A protein surface that mixes exposed hydrocarbon with carboxylates poses a double problem: a partner must cover the nonpolar side chains while compensating any charged group it takes out of water. The dinitrogenase iron-molybdenum cofactor biosynthesis protein from Methanosarcinales presents such a site on its helices and adjoining loops, and the binder here is a 116-residue nanobody. All structures and binding outcomes are computed predictions, not measurements.

Target sequence: MKICATAESDNLDAAVAQHFGKSPYFIFVDSVTMEWEVVENPADRTEKGAGMQVAPILIERDVDLLITGKVGTNTSQILATAEIKVVQGVTGSVREALEEHKKMWTE

Starting nanobody: EVQLVESGGGQVETGGSLRLSCQASGSPLSRYYVAWFRQRPGKEREFVATINPDGSSTTYGSSVKGRFTISRDNAKSTVYLQMNSLKPEDTAVYYCYAVRKRLSSWGQGTQVTVSS

Backbone model:
């Protein structure tokens, strides 16, 4: 399973960012290997539609699960269409969030 | 598999209008969310507009709201972007993007140039 978490800084101990499209960083995690990669948000974070600008990045990386604070309505609809599960309302560190949601991707 | 071809780009004066088309082949667009994105010179690709599969819901980027209209004709497998009151800042390559389940596709883009 491929996981994306929004992050306030460039490591797993970062706080989960509270707005998907305006997040400074995205951390992509492979749930099997637990290898992870950080991508700095390329969007203009001051613009409306930043979440829509970022959504193709997640889709093209075959993300299965997004962990974040909040996602805008349009962005939520396109992510759902692409079969990306979204966990909203997440707080704490990315590391903690990954551990708390591990049951969603383990069998 | 869907293939997208944009058309309708070109050069126009400030204040002018253009209509872009995104035509699908290989699969009908009627089941796809469709969006227009644009890439201005030296900038990252940015969101312009989106329309849901039956056309009942549309959303626009703040810089184009009130000037651009996205629409679809599912019988023709075509999505349109009507661009009115064009400004030099609207100069960009415009891309069509379609999403359905785990499938997504980008068009090749069409150039729009707005001269002052």
């Amino acid at each position: 399973m491929k996981i994306c978490a929004t992050a306030e800084s460039d490591n797993l101990d970062a706080a989960v960012a509270q707005h998907f499209g305006k997040s400074p960083y995205f951390i992509f995690v492979d749930s099997v290997t637990m290898e992870w990669e950080v991508v700095e948000n390329p969007a203009d974070r001051t613009e409306k539609g930043a979440g829509m600008q970022v959504a193709p990045i997640l889709i093209e990386r075959d993300v299965d699960l997004l962990i974040t604070g909040k996602v805008g309505t349009n962005t939520s609809q396109i992510l759902a269409t692409a079969e990306i599960k979204v966990v909203q309302g997440v707080t704490g560190s990315v590391r903690e969030a990954l551990e708390e949601h591990k049951k969603m991707w383990t069998e | 598999e869907v293939q997208l071809v944009e058309s309708g780009g070109g050069q126009v004066e400030t204040g002018g209008s253009l209509r872009l088309s995104c035509q699908a082949s290989g699969s009908p667009l009627s089941r796809y969310y469709v969006a227009w994105f644009r890439q201005r010179p030296g900038k990252e690709r940015e969101f312009v507009a989106t329309i849901n599969p039956d056309g009942s819901s549309t959303t626009y980027g703040s810089s184009v709201k009130g000037r651009f209209t996205i629409s679809r004709d599912n019988a023709k497998s075509t999505v349109y972007l009507q661009m009115n009151s064009l400004k030099p800042e609207d100069t960009a390559v415009y891309y069509c993007y379609a999403v359905r389940k785990r499938l997504s596709s980008w068009g090749q883009g069409t150039q729009v140039t707005v001269s002052s």

Numbering is sequential along each chain and follows no antibody scheme. From the nanobody's CDR3, Tyr97 rests on target Pro56, Val99 meets Ile59 and Ala82, Lys101 shares a main-chain hydrogen bond with Thr81, and Arg102 forms a salt bridge with Asp64. Tyr33 of CDR1 lies against target Gln77 and Thr81, and Thr59 of CDR2 against Asn74. The framework reaches target Pro42, Met52, Gln53, Pro56 and Glu60. Each step mutates the template, the best design so far, and is compared with it.

In the first step, p.Ser57Arg in the binder is expected to lower affinity for the target. Neither the serine nor the arginine keeps a lasting contact with the target from this CDR2 position, so the contacts do not explain the loss. The starting design remains the template.

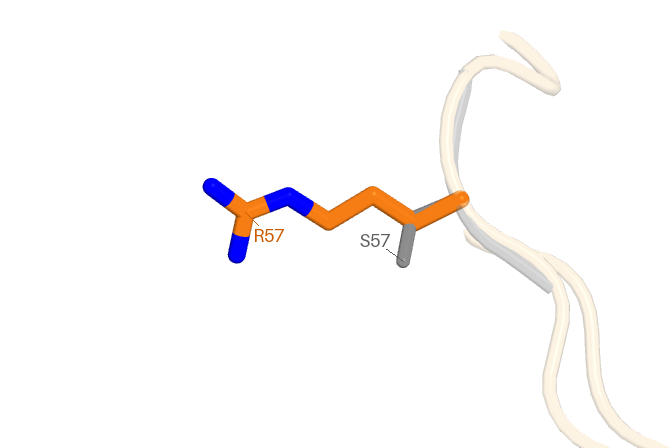
The p.Ser57Arg site, with the old binder laid onto the new pose, shows the old side chain in gray and the new in orange, while target residues, blue in other close-ups, are too distant to appear. Here and below, any dashes link polar atoms that lie close in one sampled model; some don't hold up in repeat predictions, and the text doesn't count them.

Predicted affinity following p.Ser104Glu turns out much lower. The CDR3 serine only grazes target Ile59, and the glutamate variant cannot be placed reliably on the target. Since target Glu60 lies nearby, repulsion between carboxylates is a plausible cause. Ser104 stays.

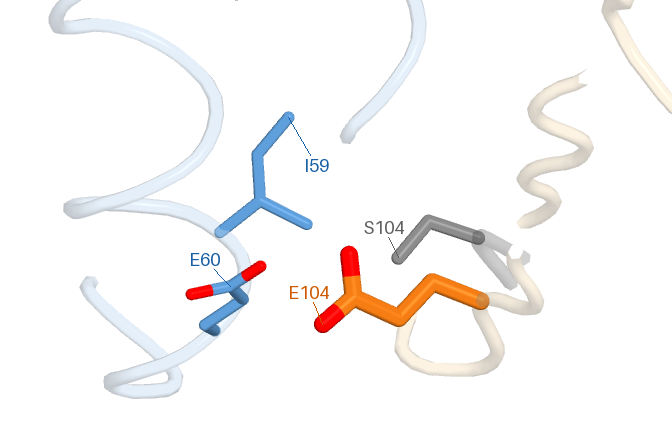
The p.Ser104Glu mutation is shown beside target Ile59 and Glu60.

Following p.Arg102Gly and p.Ser104Asp, the nanobody is predicted to bind far more weakly, and no dependable binding geometry emerges. Glycine cannot replace the salt bridge to target Asp64, while aspartate brings negative charge toward an already acidic surface. Either change could be responsible, and neither is kept.

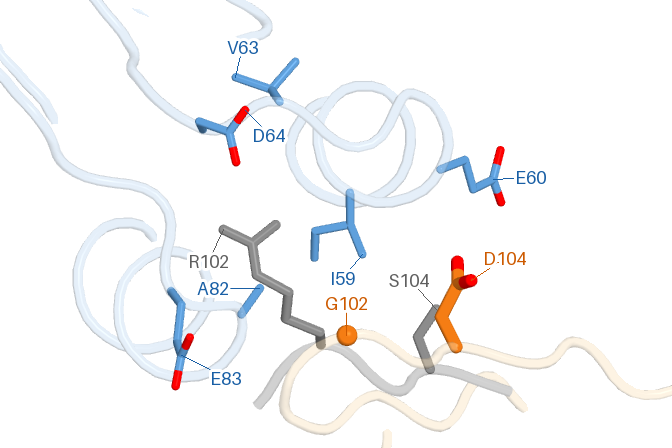
Mutations p.Arg102Gly and p.Ser104Asp are shown with target Ile59, Glu60, Asp64 and Glu83.

The mutation p.Tyr97Ile is expected to reduce affinity for the target. Where the tyrosine lies on target Pro56, the isoleucine meets Ile78 and the nanobody sits differently. Aromatic faces stack well against proline rings, and a shorter, branched side chain probably cannot preserve that fit. The template keeps Tyr97.

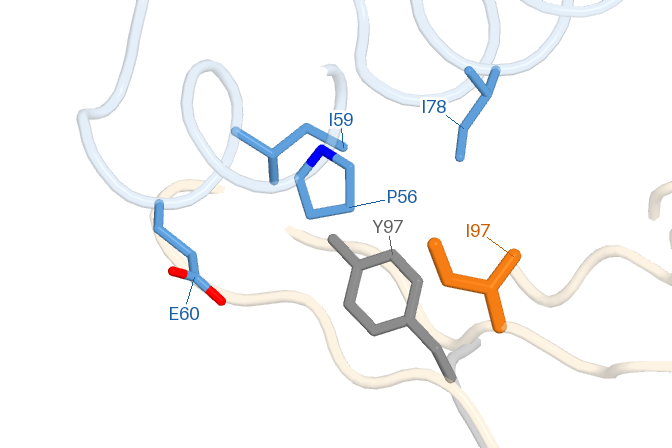
The p.Tyr97Ile mutation is shown among target Pro56, Ile59, Glu60 and Ile78.

Computed affinity after p.Arg102Ser comes out lower. Serine is too short to take over the reach to target Asp64 and has no charge to offer it, and the variant's position on the target becomes uncertain. As a lone mutation, it suggests that the ion pair contributes to recognition. Arg102 is retained.

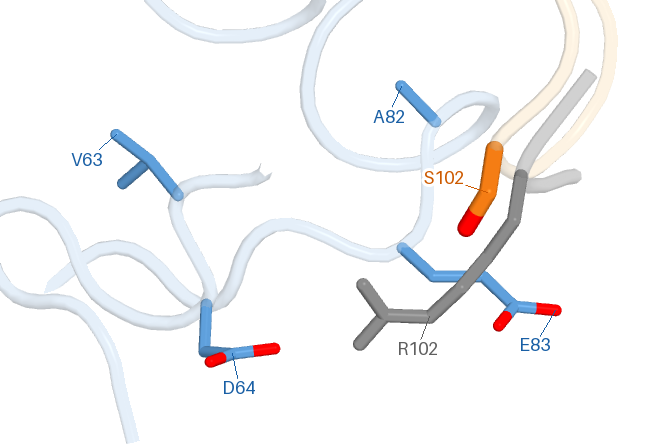
The p.Arg102Ser mutation is shown with target Val63, Asp64, Ala82 and Glu83.

With p.Arg100Asn, the nanobody is modelled as binding more weakly. This CDR3 arginine merely brushes target Thr81, yet the asparagine variant has no well-defined placement. So marginal a contact hardly accounts for the result, although an effect on loop shape is possible. The template is unchanged.

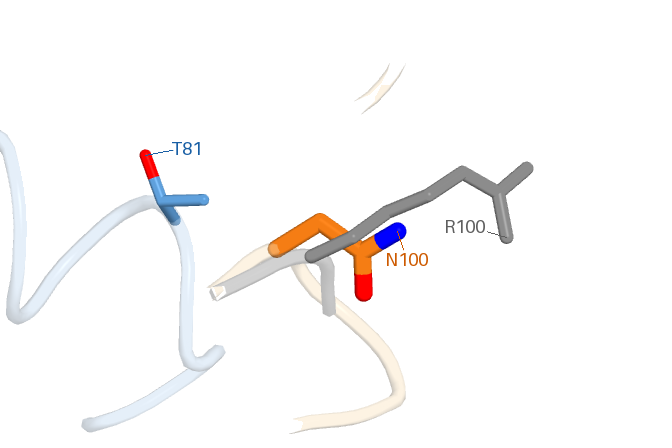
The p.Arg100Asn variant is laid onto the earlier design's pose beside target Thr81.

In the next step, p.Tyr33Leu is expected to raise affinity for the target. The CDR1 tyrosine lies against target Gln77 and Thr81, whereas leucine keeps Thr81 and engages Ile78. A compact aliphatic side chain may fit the nonpolar part of this helix better than a broad phenol ring. The Leu33 variant becomes the template.

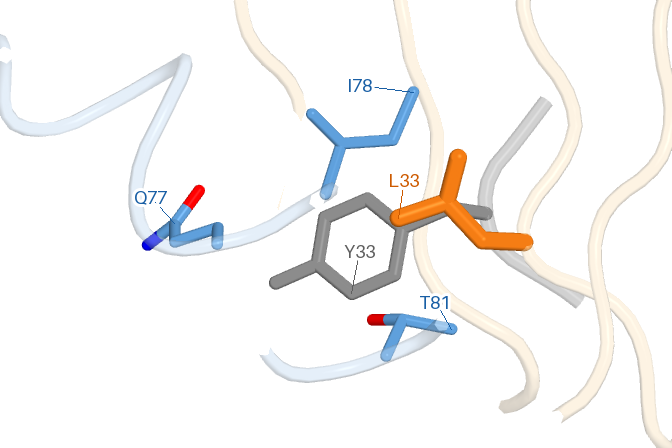
The p.Tyr33Leu mutation is shown against target Gln77, Ile78 and Thr81.

Predicted affinity following p.Tyr97Leu and p.Arg102Pro turns out far lower. Leu97 gives up target Pro56 and finds no stable partner. In the template, Arg102 pairs with target Asp64 and also donates hydrogen bonds to the main chain of Val63 and Glu83. Proline can do neither, and it lies against Glu60 in an altered binding arrangement. The two losses cannot be weighed separately, and both mutations are dropped.

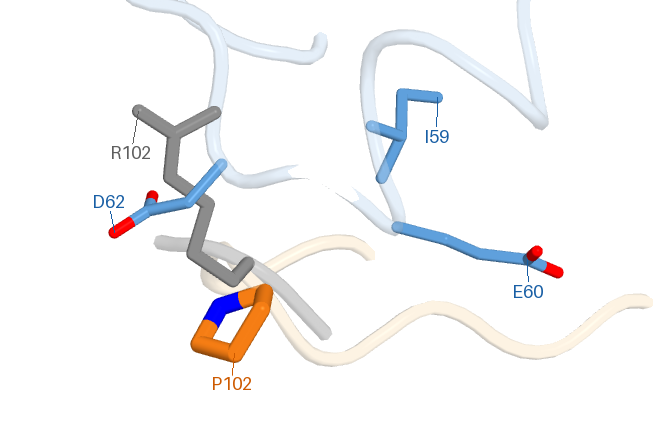
The p.Arg102Pro mutation is shown with target Ile59, Glu60 and Asp62, with the old binder laid onto the new pose.

Following p.Tyr97Ile, now made on the Leu33 template, the nanobody is predicted to bind much more weakly. The ring that covers target Pro56 is again removed, and this time no convincing alternative arrangement appears. A loss in both backgrounds strengthens the inference that hydrophobicity alone does not substitute for the shape of tyrosine, which stays.

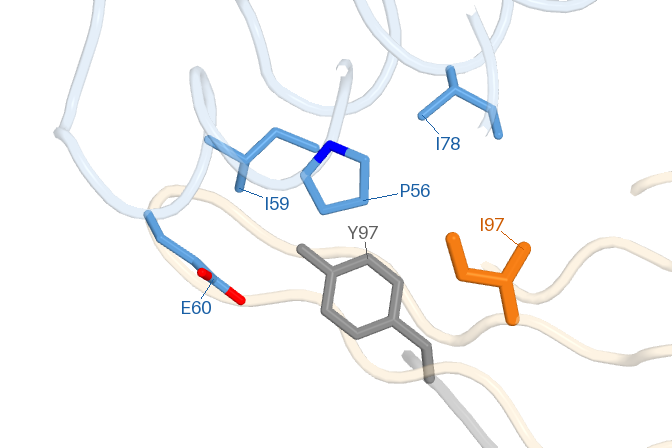
The p.Tyr97Ile mutation is shown with target Pro56, Ile59, Glu60 and Ile78.

Together, p.Arg100Thr and p.Arg102Tyr are expected to lower affinity sharply. Thr100 remains peripheral, skimming target Thr81 and Ala82. Tyr102 loses the salt bridge to target Asp64 and the main-chain hydrogen bonds, with nothing lasting in return. That loss seems the likelier cause, though the step does not isolate it. Neither mutation is kept.

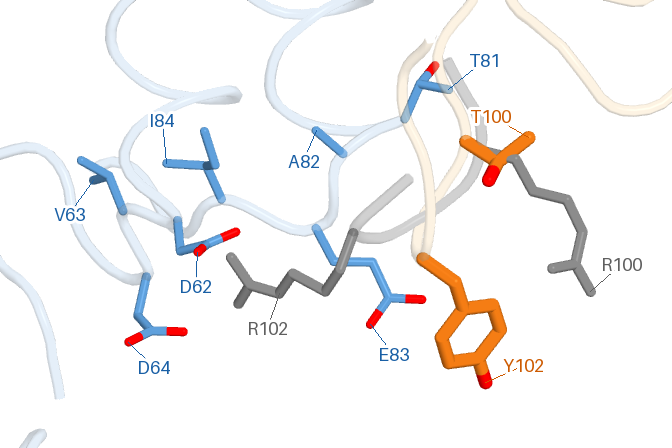
Mutations p.Arg102Tyr and p.Arg100Thr are shown with target Val63, Asp64, Thr81, Ala82 and Glu83.

Computed affinity after p.Ser57Ile and p.Tyr97Glu comes out much lower. In the template, Ser57 skims target Gln77 and Tyr97 covers Pro56, but the variant has no trustworthy placement. A carboxylate near target Glu60 is probably costly, though the isoleucine may contribute. The template stands.

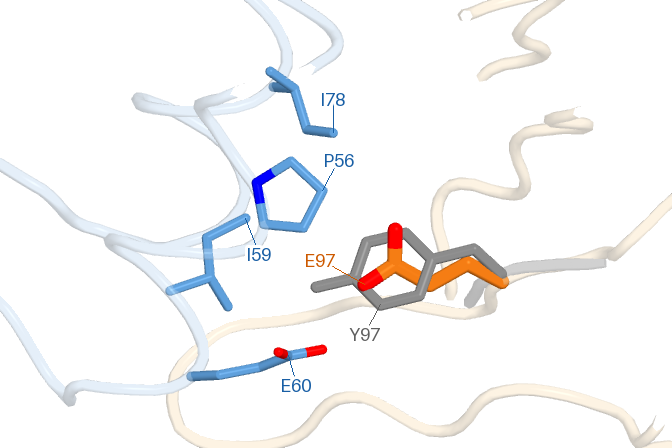
The p.Tyr97Glu mutation is laid onto the earlier design's pose among target Pro56, Ile59, Glu60 and Ile78.

Following p.Arg100Trp and p.Ser104His, the nanobody is predicted to bind more strongly. Trp100, like the arginine, only grazes target Thr81. His104 settles against target Ile59 and Glu60, which serine scarcely reaches, and binder Thr59 gains a hydrogen bond to Asn74. The imidazole may fill space while tolerating an acidic neighbour, but credit belongs to the pair, and both enter the template.

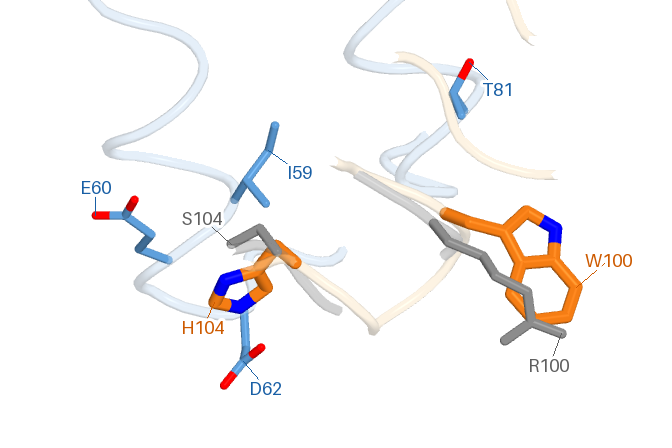
Mutations p.Ser104His and p.Arg100Trp are shown with target Ile59, Glu60, Asp62 and Thr81.

The mutation p.Val99Asn is expected to lower affinity greatly. Asparagine keeps target Ala82 but loses Ile59, and binder Trp106 no longer rests on Glu60. An amide probably sheds water here without adequate compensation. Val99 stays.

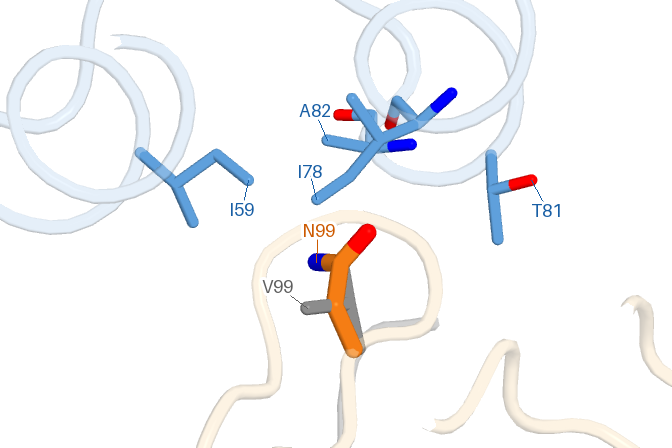
The p.Val99Asn mutation is shown among target Ile59, Ile78, Thr81 and Ala82.

Predicted affinity following p.Leu33His and p.Arg102Ser turns out far lower. His33 meets target Gln77, Ile78 and Thr81, as leucine now does, though with a more polar ring. Ser102 loses the bonds to target Asp64 and Val63 and only brushes Glu83. Both changes may contribute, and both are dropped.

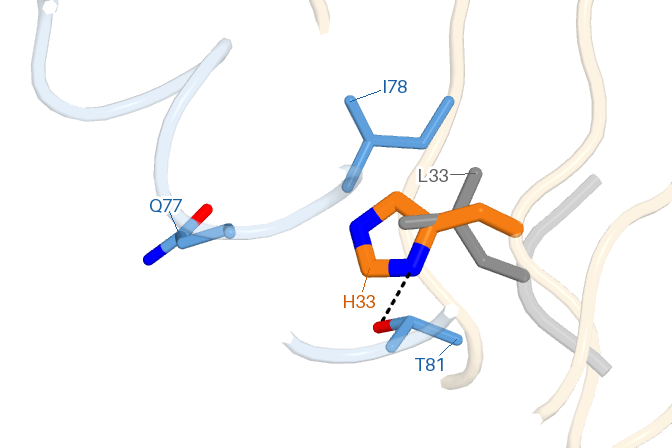
The p.Leu33His mutation is shown against target Gln77, Ile78 and Thr81.

With p.Thr59His and p.His104Met, the nanobody is modelled as binding more weakly. His59 still touches target Asn74 but loses the hydrogen bond. Met104 keeps target Ile59 and Glu60, while binder Trp106 ceases to rest on Glu60. Poorer polar matching at either site could explain this, and the template is unchanged.

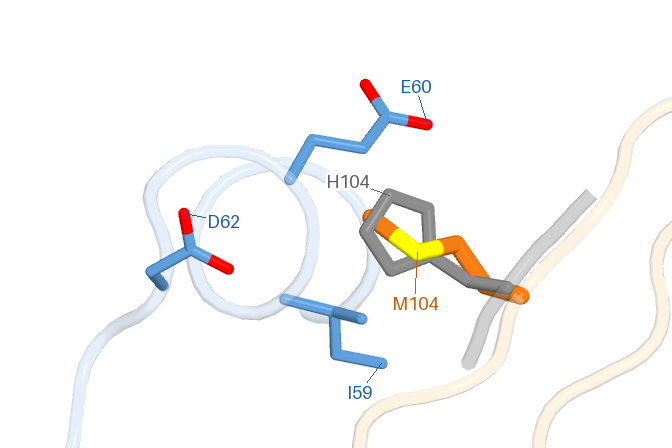
The p.His104Met mutation is shown with target Ile59, Glu60 and Asp62.

The pair p.Ser57Arg and p.Thr59Asp is expected to raise affinity. Arg57 trades a glancing contact with target Gln77 for a hydrogen bond to Asn74, and Asp59 preserves threonine's bond and packing there. A donor and an acceptor plausibly complement the amide, which may explain why Arg57 fares differently than it does alone. Binder Tyr97 gains target Ile78, while binder Phe37, Thr50 and Trp106 lose packing against target Pro56, Met52 and Glu60, respectively. Both mutations are kept.

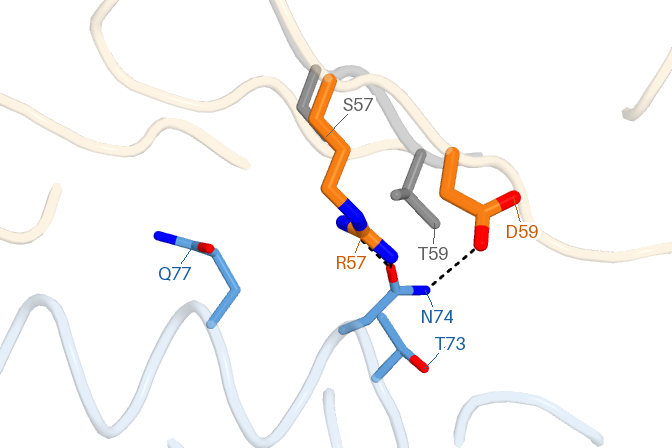
Mutations p.Ser57Arg and p.Thr59Asp are shown with target Thr73, Asn74 and Gln77.

The best design carries p.Tyr33Leu, p.Ser57Arg, p.Thr59Asp, p.Arg100Trp and p.Ser104His. Its interface is confidently modelled, and its predicted binding is far better than at the start.

Final sequence: EVQLVESGGGQVETGGSLRLSCQASGSPLSRYLVAWFRQRPGKEREFVATINPDGSRTDYGSSVKGRFTISRDNAKSTVYLQMNSLKPEDTAVYYCYAVWKRLHSWGQGTQVTVSS

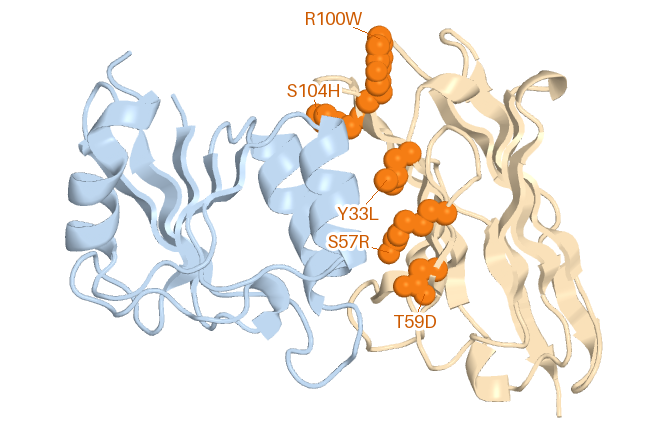
The final complex shows the target in pale blue and the binder in pale orange, with side chains that differ from the start as orange spheres.

The predictions favor a nonpolar centre: binder Tyr97 over target Pro56, Val99 among Ile59, Ile78 and Ala82, and Leu33 against Ile78, supported by framework aromatics on Met52 and Pro56. Around it they favor Arg102 paired with target Asp64, Arg57 and Asp59 together at target Asn74, and His104, tested alongside Trp100, against target Ile59 and Glu60. They disfavor acidic side chains near target Glu60, an amide at binder position 99, and loss of the ring at 97 or the arginine at 102.